Interviewer: What is the target, and where does the binder sit on it?

Designer: It is a DUF1811 domain-containing protein from Bacilli. The site combines helical surfaces with neighbouring loops and a little strand. Every structure and outcome here is computed, so better and worse describe predictions rather than measured affinities.

Interviewer: The target sequence is: MPSQLLSDMSKDQLLEEMSSCQRKATAALKDGVTNEYQVYEQRYFLAKSYLIDRTTIESGTTYGLATTTDLFIVEYLDGIMAYGTILGAKEKRAFPIGRLVPLDFTRDSS

The starting design, an 86-residue minibinder, is: SRRERLVIFLLALFGDFPEGILLLVELAKELREIYREYVKKRPEGISEEEAKRLMKEFREAMIEALELLGYEEEAEEVRKIAEEDQ

Predicted structure:
């Protein structure tokens, strides 16, 4: 178990944690240990979330969710978590903001 | 450019883990059916011609993203799918 909270890590520590999680998730996938893969994948995105400026995430806006084909409508943020609804679903969900991918390929920057 | 933004988007969406690459290829396969359903069932949206242009643009960006990540076999698979949609 990690002995240090992600919230206490420096930028360099968070980047190393992300790299470590990628390596461990890859190893778990090769070993067929699906639960372990999911743990490290989630921790990767939690660590990434602490590197993101939360003010860049817009309530009411639709985002992609990393490693899925789902679209997610953000309703509000609480800490590093975005709360909202997957497009086409009714239930409320929460995801770390590190999973959110902007759909700005159709936007002008002005 | 729009092409560059699409590639960055796809890298951000699928590029962090090998599972994402499998999903990207699967999405490329499904784009044909998504296009047909969108145009057929929602005529108030974009035109058929613009939908075809957007789908081609998505597939080209998917190919570039796969090549940048070193997935040449997967990029060729998507390229073949794009050719079949003619």
């Amino acid at each position: 178990m990690p002995s240090q909270l992600l919230s206490d890590m420096s930028k360099d520590q968070l980047l190393e944690e992300m790299s470590s999680c990628q390596r461990k998730a890859t190893a778990a996938l090769k070993d067929g240990v699906t639960n372990e893969y999911q743990v490290y994948e989630q921790r990767y995105f939690l660590a990434k979330s602490y590197l993101i400026d939360r003010t860049t995430i817009e309530s009411g806006t639709t985002y992609g969710l990393a490693t899925t084909t789902d679209l997610f409508i953000v309703e509000y943020l609480d800490g590093i978590m975005a709360y909202g609804t997957i497009l086409g679903a009714k239930e409320k969900r929460a995801f770390p903001i590190g999973r959110l991918v902007p759909l700005d390929f159709t936007r002008d920057s002005s | 450019s729009r092409r560059e933004r699409l590639v960055i988007f796809l890298l951000a969406l699928f590029g962090d883990f090998p599972e994402g690459i499998l999903l990207l290829v699967e999405l490329a396969k499904e784009l044909r059916e998504i296009y047909r359903e969108y145009v057929k069932k929602r005529p108030e949206g974009i035109s058929e011609e613009e939908a075809k242009r957007l789908m081609k643009e998505f597939r080209e960006a998917m190919i570039e993203a796969l090549e940048l990540l070193g997935y040449e076999e997967e990029a060729e698979e998507v390229r073949k799918i794009a050719e079949e949609d003619q």

Each variant is compared with the parent sequence, the best design so far. What does the binder mutation F17Y do?

Designer: It ranks far worse. F17, in a binder loop, nestles among target Q22, A25, Y37, E41, Y44 and F45. With tyrosine, no reliable pose emerges, perhaps because this pocket cannot accommodate the added hydroxyl.

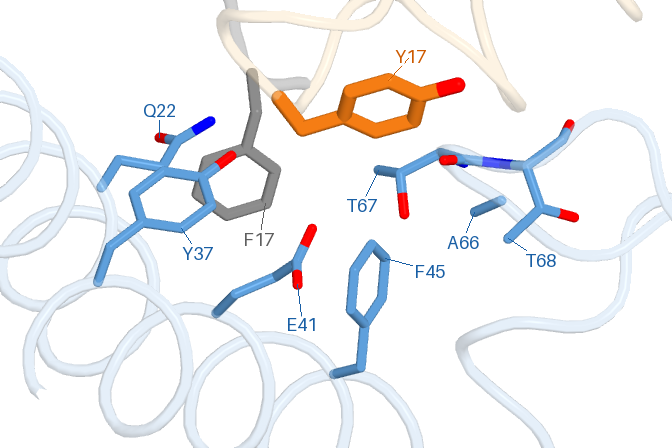
F17Y overlaid on the parent pose near target Q22, Y37, E41 and F45, with the old side chain gray, the new one orange and target residues blue. Throughout, dashed lines are the polar contacts of just the one model drawn; a bond that most other predictions lack is treated as absent in the text.

Interviewer: What about L13F, in the binder's first helix?

Designer: Predicted affinity decreases sharply. L13 rests against target G64, L65 and V101, and its backbone hydrogen-bonds to that of T67. The variant cannot be placed with confidence, suggesting that a rigid ring fits poorly here.

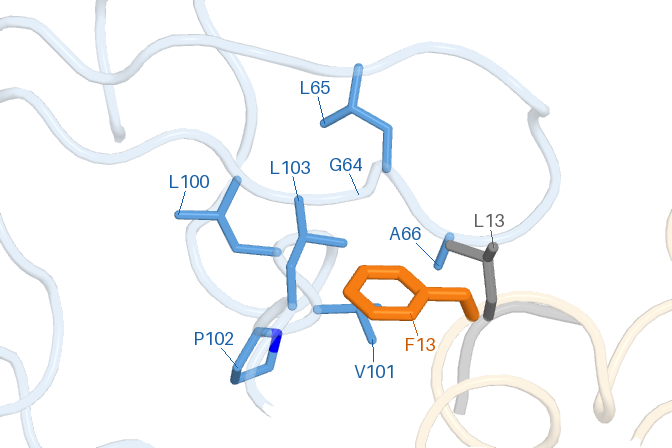
L13F overlaid on the parent pose near target G64, L65 and V101.

Interviewer: And L6P, in the same helix?

Designer: This is expected to be a weaker binder. L6 lies against target F105, and proline leaves the pose uncertain. Lacking a backbone amide hydrogen, it may distort the helix.

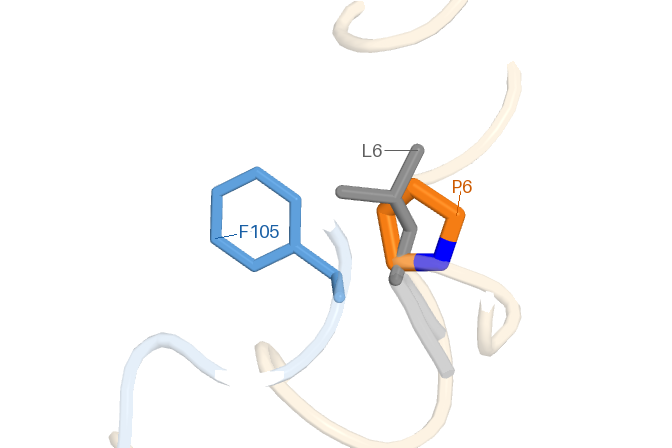
L6P overlaid on the parent pose beside target F105.

Interviewer: How do A12I and L13A fare together?

Designer: They rank far worse. Both original residues touch target V101 from the first helix, and the variant has no dependable pose. Isoleucine might crowd the surface or alanine leave a gap, but their effects cannot be separated.

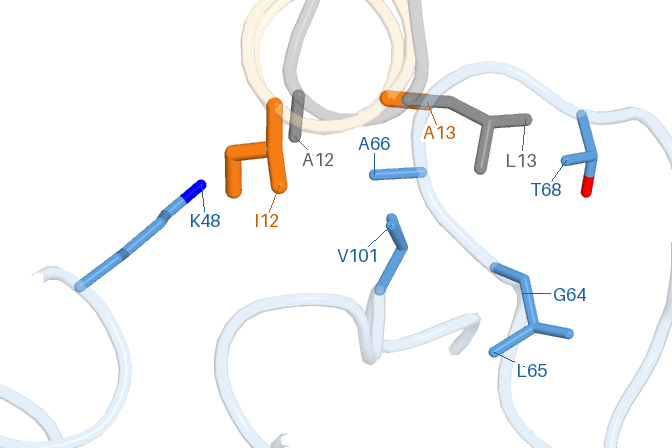
A12I and L13A with target G64, L65, A66 and V101.

Interviewer: What happens with F9S?

Designer: Predicted affinity increases, and this becomes the parent sequence. F9, in the first helix, covers target V101, L103 and F105. Serine keeps only the F105 packing but adds a hydrogen bond to the backbone of target P102. A small polar group may suit that exposed backbone better than a ring.

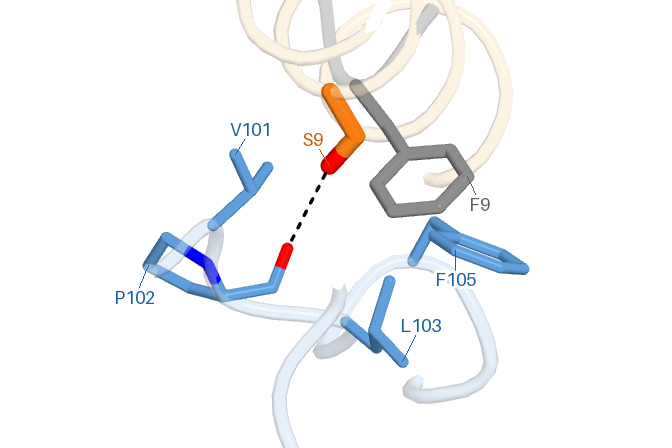
F9S with target V101, P102, L103 and F105.

Interviewer: And R5L?

Designer: It ranks better and is carried forward with S9. In the first helix, R5 hydrogen-bonds to the target backbone at D104 and R107 and leans on D104 and F105. Leucine gives up the bonds but keeps the packing, so a less flexible, nonpolar side chain seems sufficient.

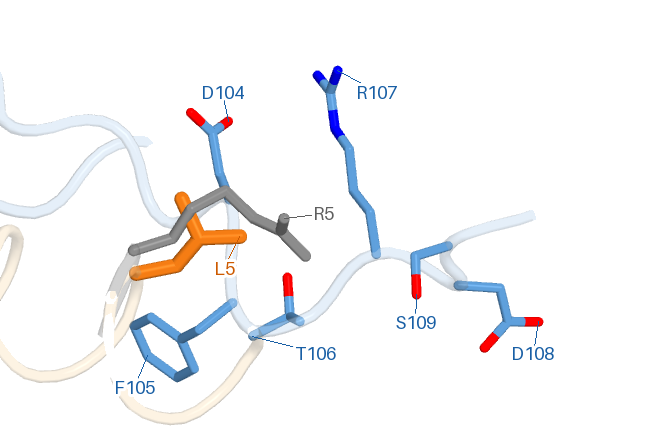
R5L with target D104, F105 and R107.

Interviewer: What about S9A with L23I?

Designer: Predicted affinity is essentially unchanged, so the parent sequence stays. Alanine still meets target F105 but loses the P102 bond. In the second helix, L23 contacts target T67, whereas isoleucine only grazes T67 and T69. Elsewhere, binder F17 and P18 gain contact with target Y37 and L29, respectively, while binder D16 loses its salt bridge to target K48 and binder E19 its hydrogen bond to Y37. These shifts may cancel out.

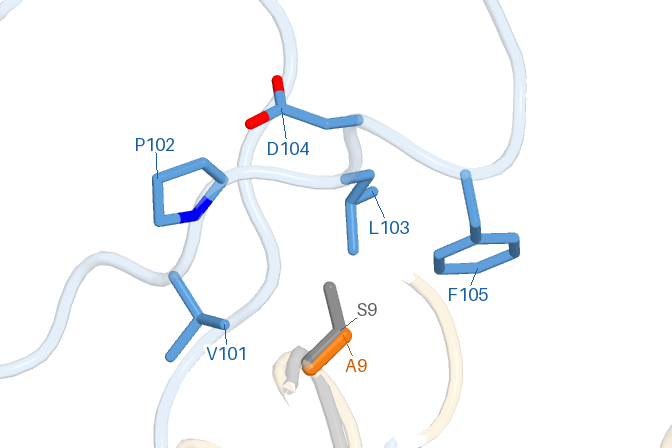
S9A with target P102 and F105.

Interviewer: How does E4L with F17E do?

Designer: It is expected to be a much weaker binder, and its placement is unresolved. E4, in the first helix, has no consistent target contact. F17E is the likelier cause, since it would replace a packed ring with a negative charge near target E41, but the pairing leaves that unproven.

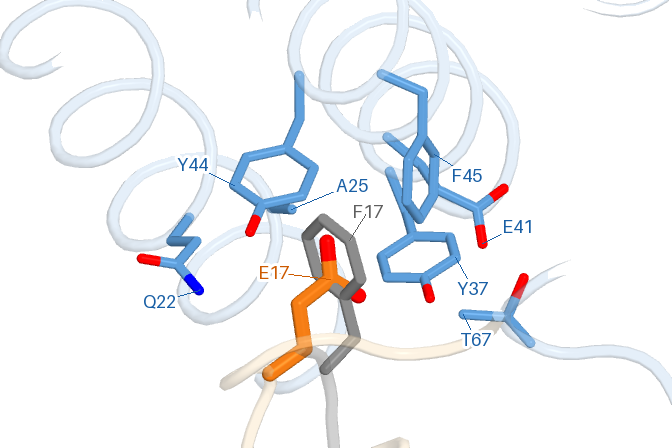
F17E overlaid on the parent pose near target E41, Y44 and F45.

Interviewer: And the opposite charge, F17K?

Designer: That ranks far worse too, without a trustworthy pose. Lysine could in principle pair with target E41, but apparently cannot replace the ring's fit against Y44 and F45.

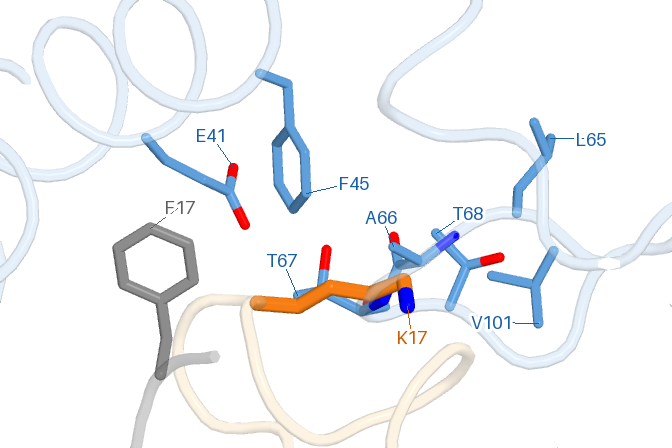
F17K overlaid on the parent pose near target E41, F45 and T67.

Interviewer: What comes of L6I with L13K?

Designer: Predicted affinity decreases greatly. The parent's L6 meets target F105, and its L13 meets G64 and V101; the variant has no settled placement. Burying lysine's charge there could be costly, though L6I may contribute.

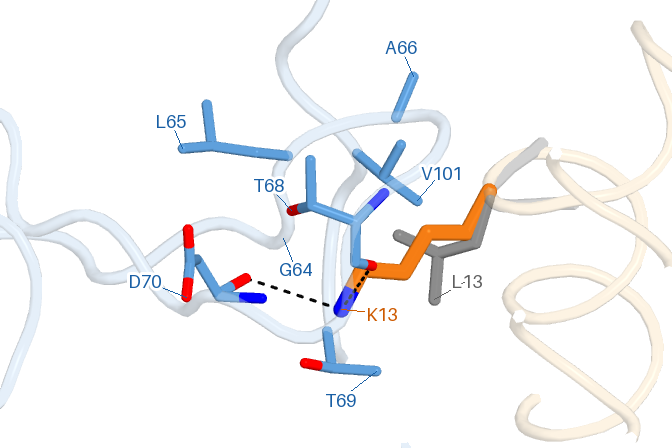
L13K with target G64, L65, D70 and V101.

Interviewer: And F17Y combined with E19L?

Designer: The pair ranks far worse, with no reliable pose. Besides altering the loop's ring, it removes a second-helix glutamate that hydrogen-bonds to target Y37. F17Y already fares poorly alone, so this says little about E19L.

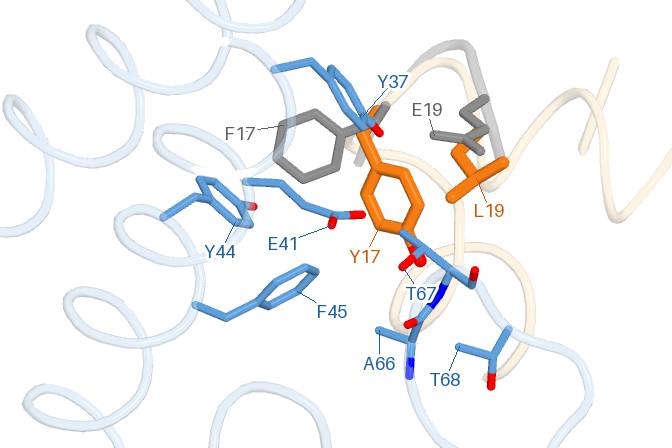
F17Y and E19L overlaid on the parent pose near target Y37, E41, Y44 and F45.

Interviewer: What about L5F with L6I?

Designer: This variant is expected to be a weaker binder. F5 extends leucine's contact with target D104 and F105 to P102 and L103, while I6 still touches F105. The contacts do not explain the decline, and broader contact is evidently no guarantee of improvement.

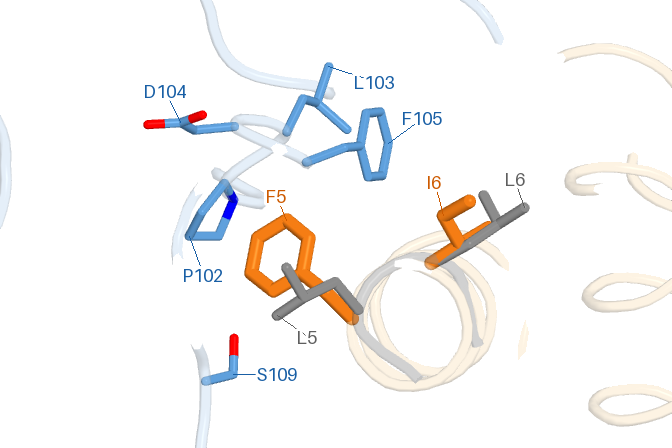
L5F and L6I with target P102, L103, D104 and F105.

Interviewer: How do L6K and F14V fare?

Designer: They rank far worse, leaving the pose in doubt. F14, in the first helix, only brushes target T68 in the parent, while L6 sits against target F105. A charge at that nonpolar contact is a plausible cause, but neither mutation is isolated.

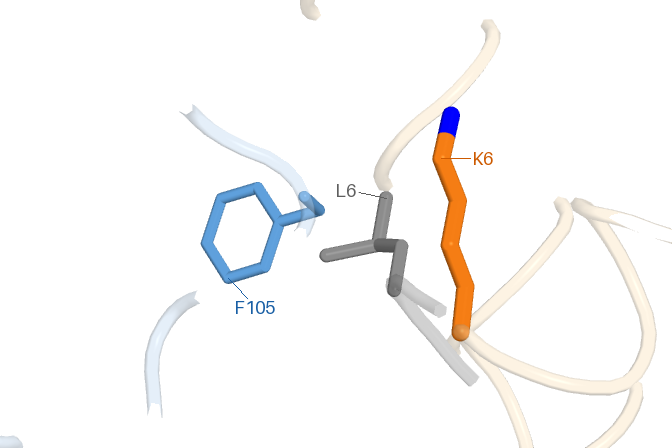
L6K overlaid on the parent pose beside target F105.

Interviewer: And S9I with F17I?

Designer: Predicted affinity decreases steeply, and no clear pose remains. Isoleucine cannot make serine's hydrogen bond to target P102, nor offer a flat ring to target Y44 and F45. Either loss could matter.

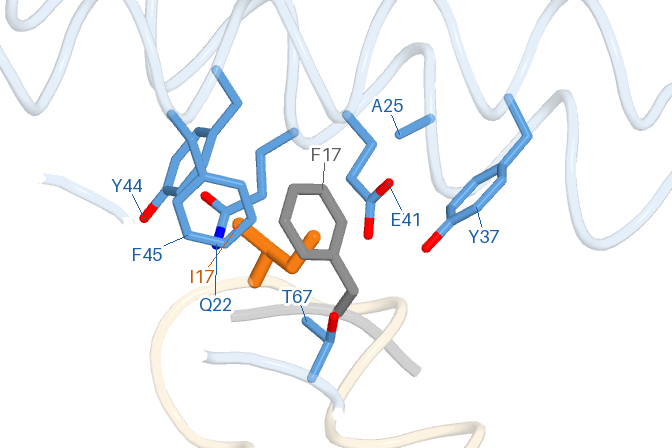
F17I with target Q22, A25, E41, Y44 and F45.

Interviewer: What does E19A do?

Designer: It ranks far worse. E19 both touches and hydrogen-bonds to target Y37, although it lies near the like charge of target E41. With alanine the placement becomes unreliable, suggesting that the Y37 interaction outweighs any repulsion.

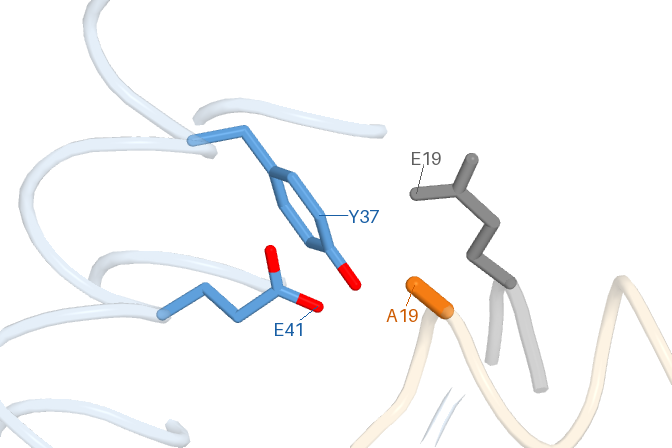
E19A with target Y37 and E41.

Interviewer: And E19L alone?

Designer: A much weaker binder is expected, again with an uncertain pose. Leucine has more bulk than alanine to offer target Y37, but its side chain cannot hydrogen-bond either. Together, these variants point to glutamate's polar end as important.

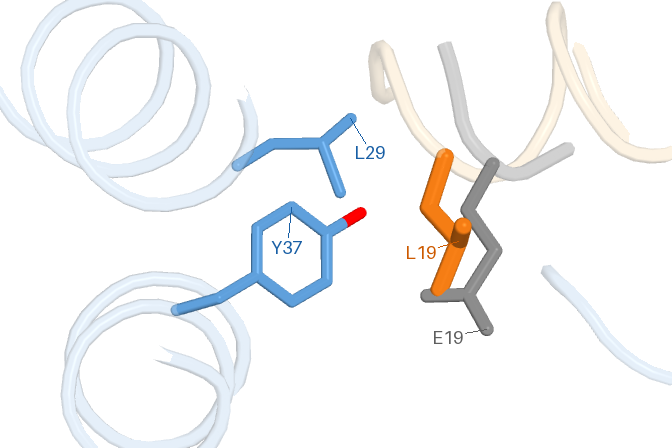
E19L with target L29 and Y37.

Interviewer: What happens with L23H?

Designer: There is a large decrease in predicted affinity. Leucine rests on target T67, whereas histidine finds no lasting contact. Binder F14 and F17 now reach T67, and binder D16 reaches target F45. However, binder S9 and E19 lose their hydrogen bonds, and binder R2 leaves target F105. The more polar ring may shift how the whole binder sits.

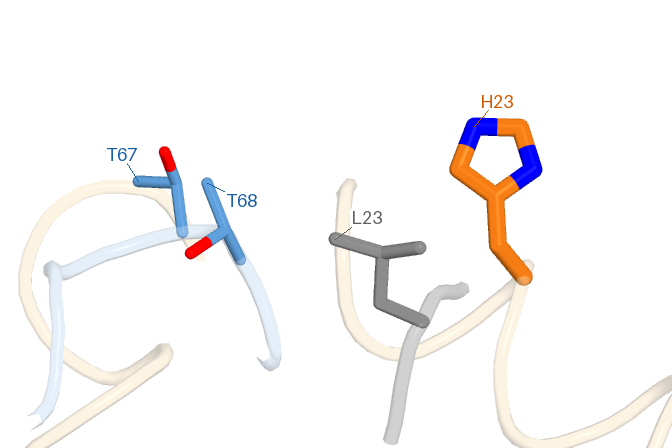
L23H with target T67 and T68.

Interviewer: What about A12G with L13M?

Designer: It ranks better and becomes the parent sequence. Where alanine presses on target V101, glycine only skims A66 and V101. Methionine keeps leucine's contacts with target G64 and V101 and the backbone bond to T67, and adds L65 relative to its parent. Binder D16 gains target F45, while binder R2 loses F105. A flexible nonpolar chain may follow this surface better, with glycine making room, but neither mutation can take the credit alone.

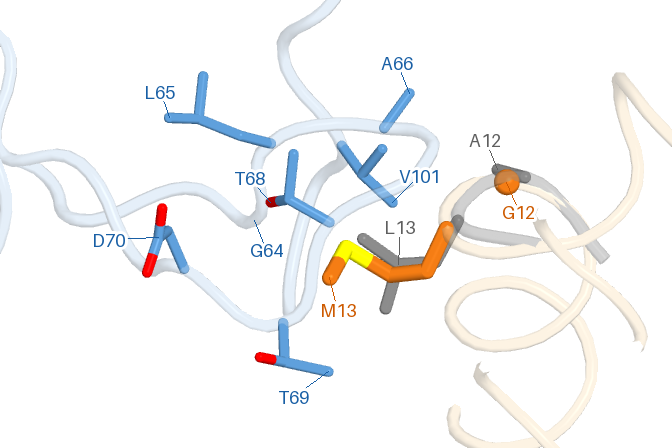
A12G and L13M with target G64, L65, A66 and V101.

Interviewer: Which design is best overall?

Designer: The one carrying R5L, F9S, A12G and L13M. It ranks far better than the start and has a confidently predicted interface.

Its sequence is: SRRELLVISLLGMFGDFPEGILLLVELAKELREIYREYVKKRPEGISEEEAKRLMKEFREAMIEALELLGYEEEAEEVRKIAEEDQ

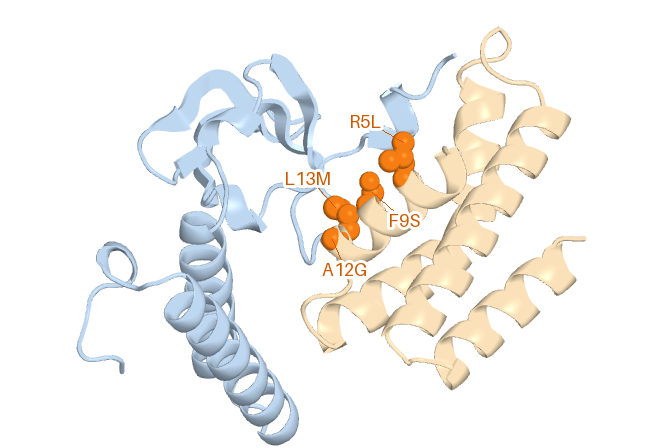
The final complex, with the target pale blue, the binder pale orange and side chains that differ from the start as orange spheres.

Interviewer: What does this target want from a binder?

Designer: Along the binder's first helix, the predictions favor leucines at 5 and 6 against target F105, a small residue at 9, with serine able to bond to the target's P102 backbone, and a flexible nonpolar chain at 13 against target G64, L65 and V101, best as methionine paired with G12.

Further along, they favor phenylalanine at 17 beside target Y44 and F45, glutamate at 19 bonding to target Y37, and an aliphatic residue at 23 near target T67. Binder D16 adds a modelled salt bridge to target K48, though no variant tests it directly.

They disfavor tyrosine or lysine at 17, alanine or leucine at 19, phenylalanine at 13, histidine at 23 and proline at 6. Lysine at 6 or 13, alanine at 13, and glutamate or isoleucine at 17 also look unfavorable, although that evidence comes only from paired mutations.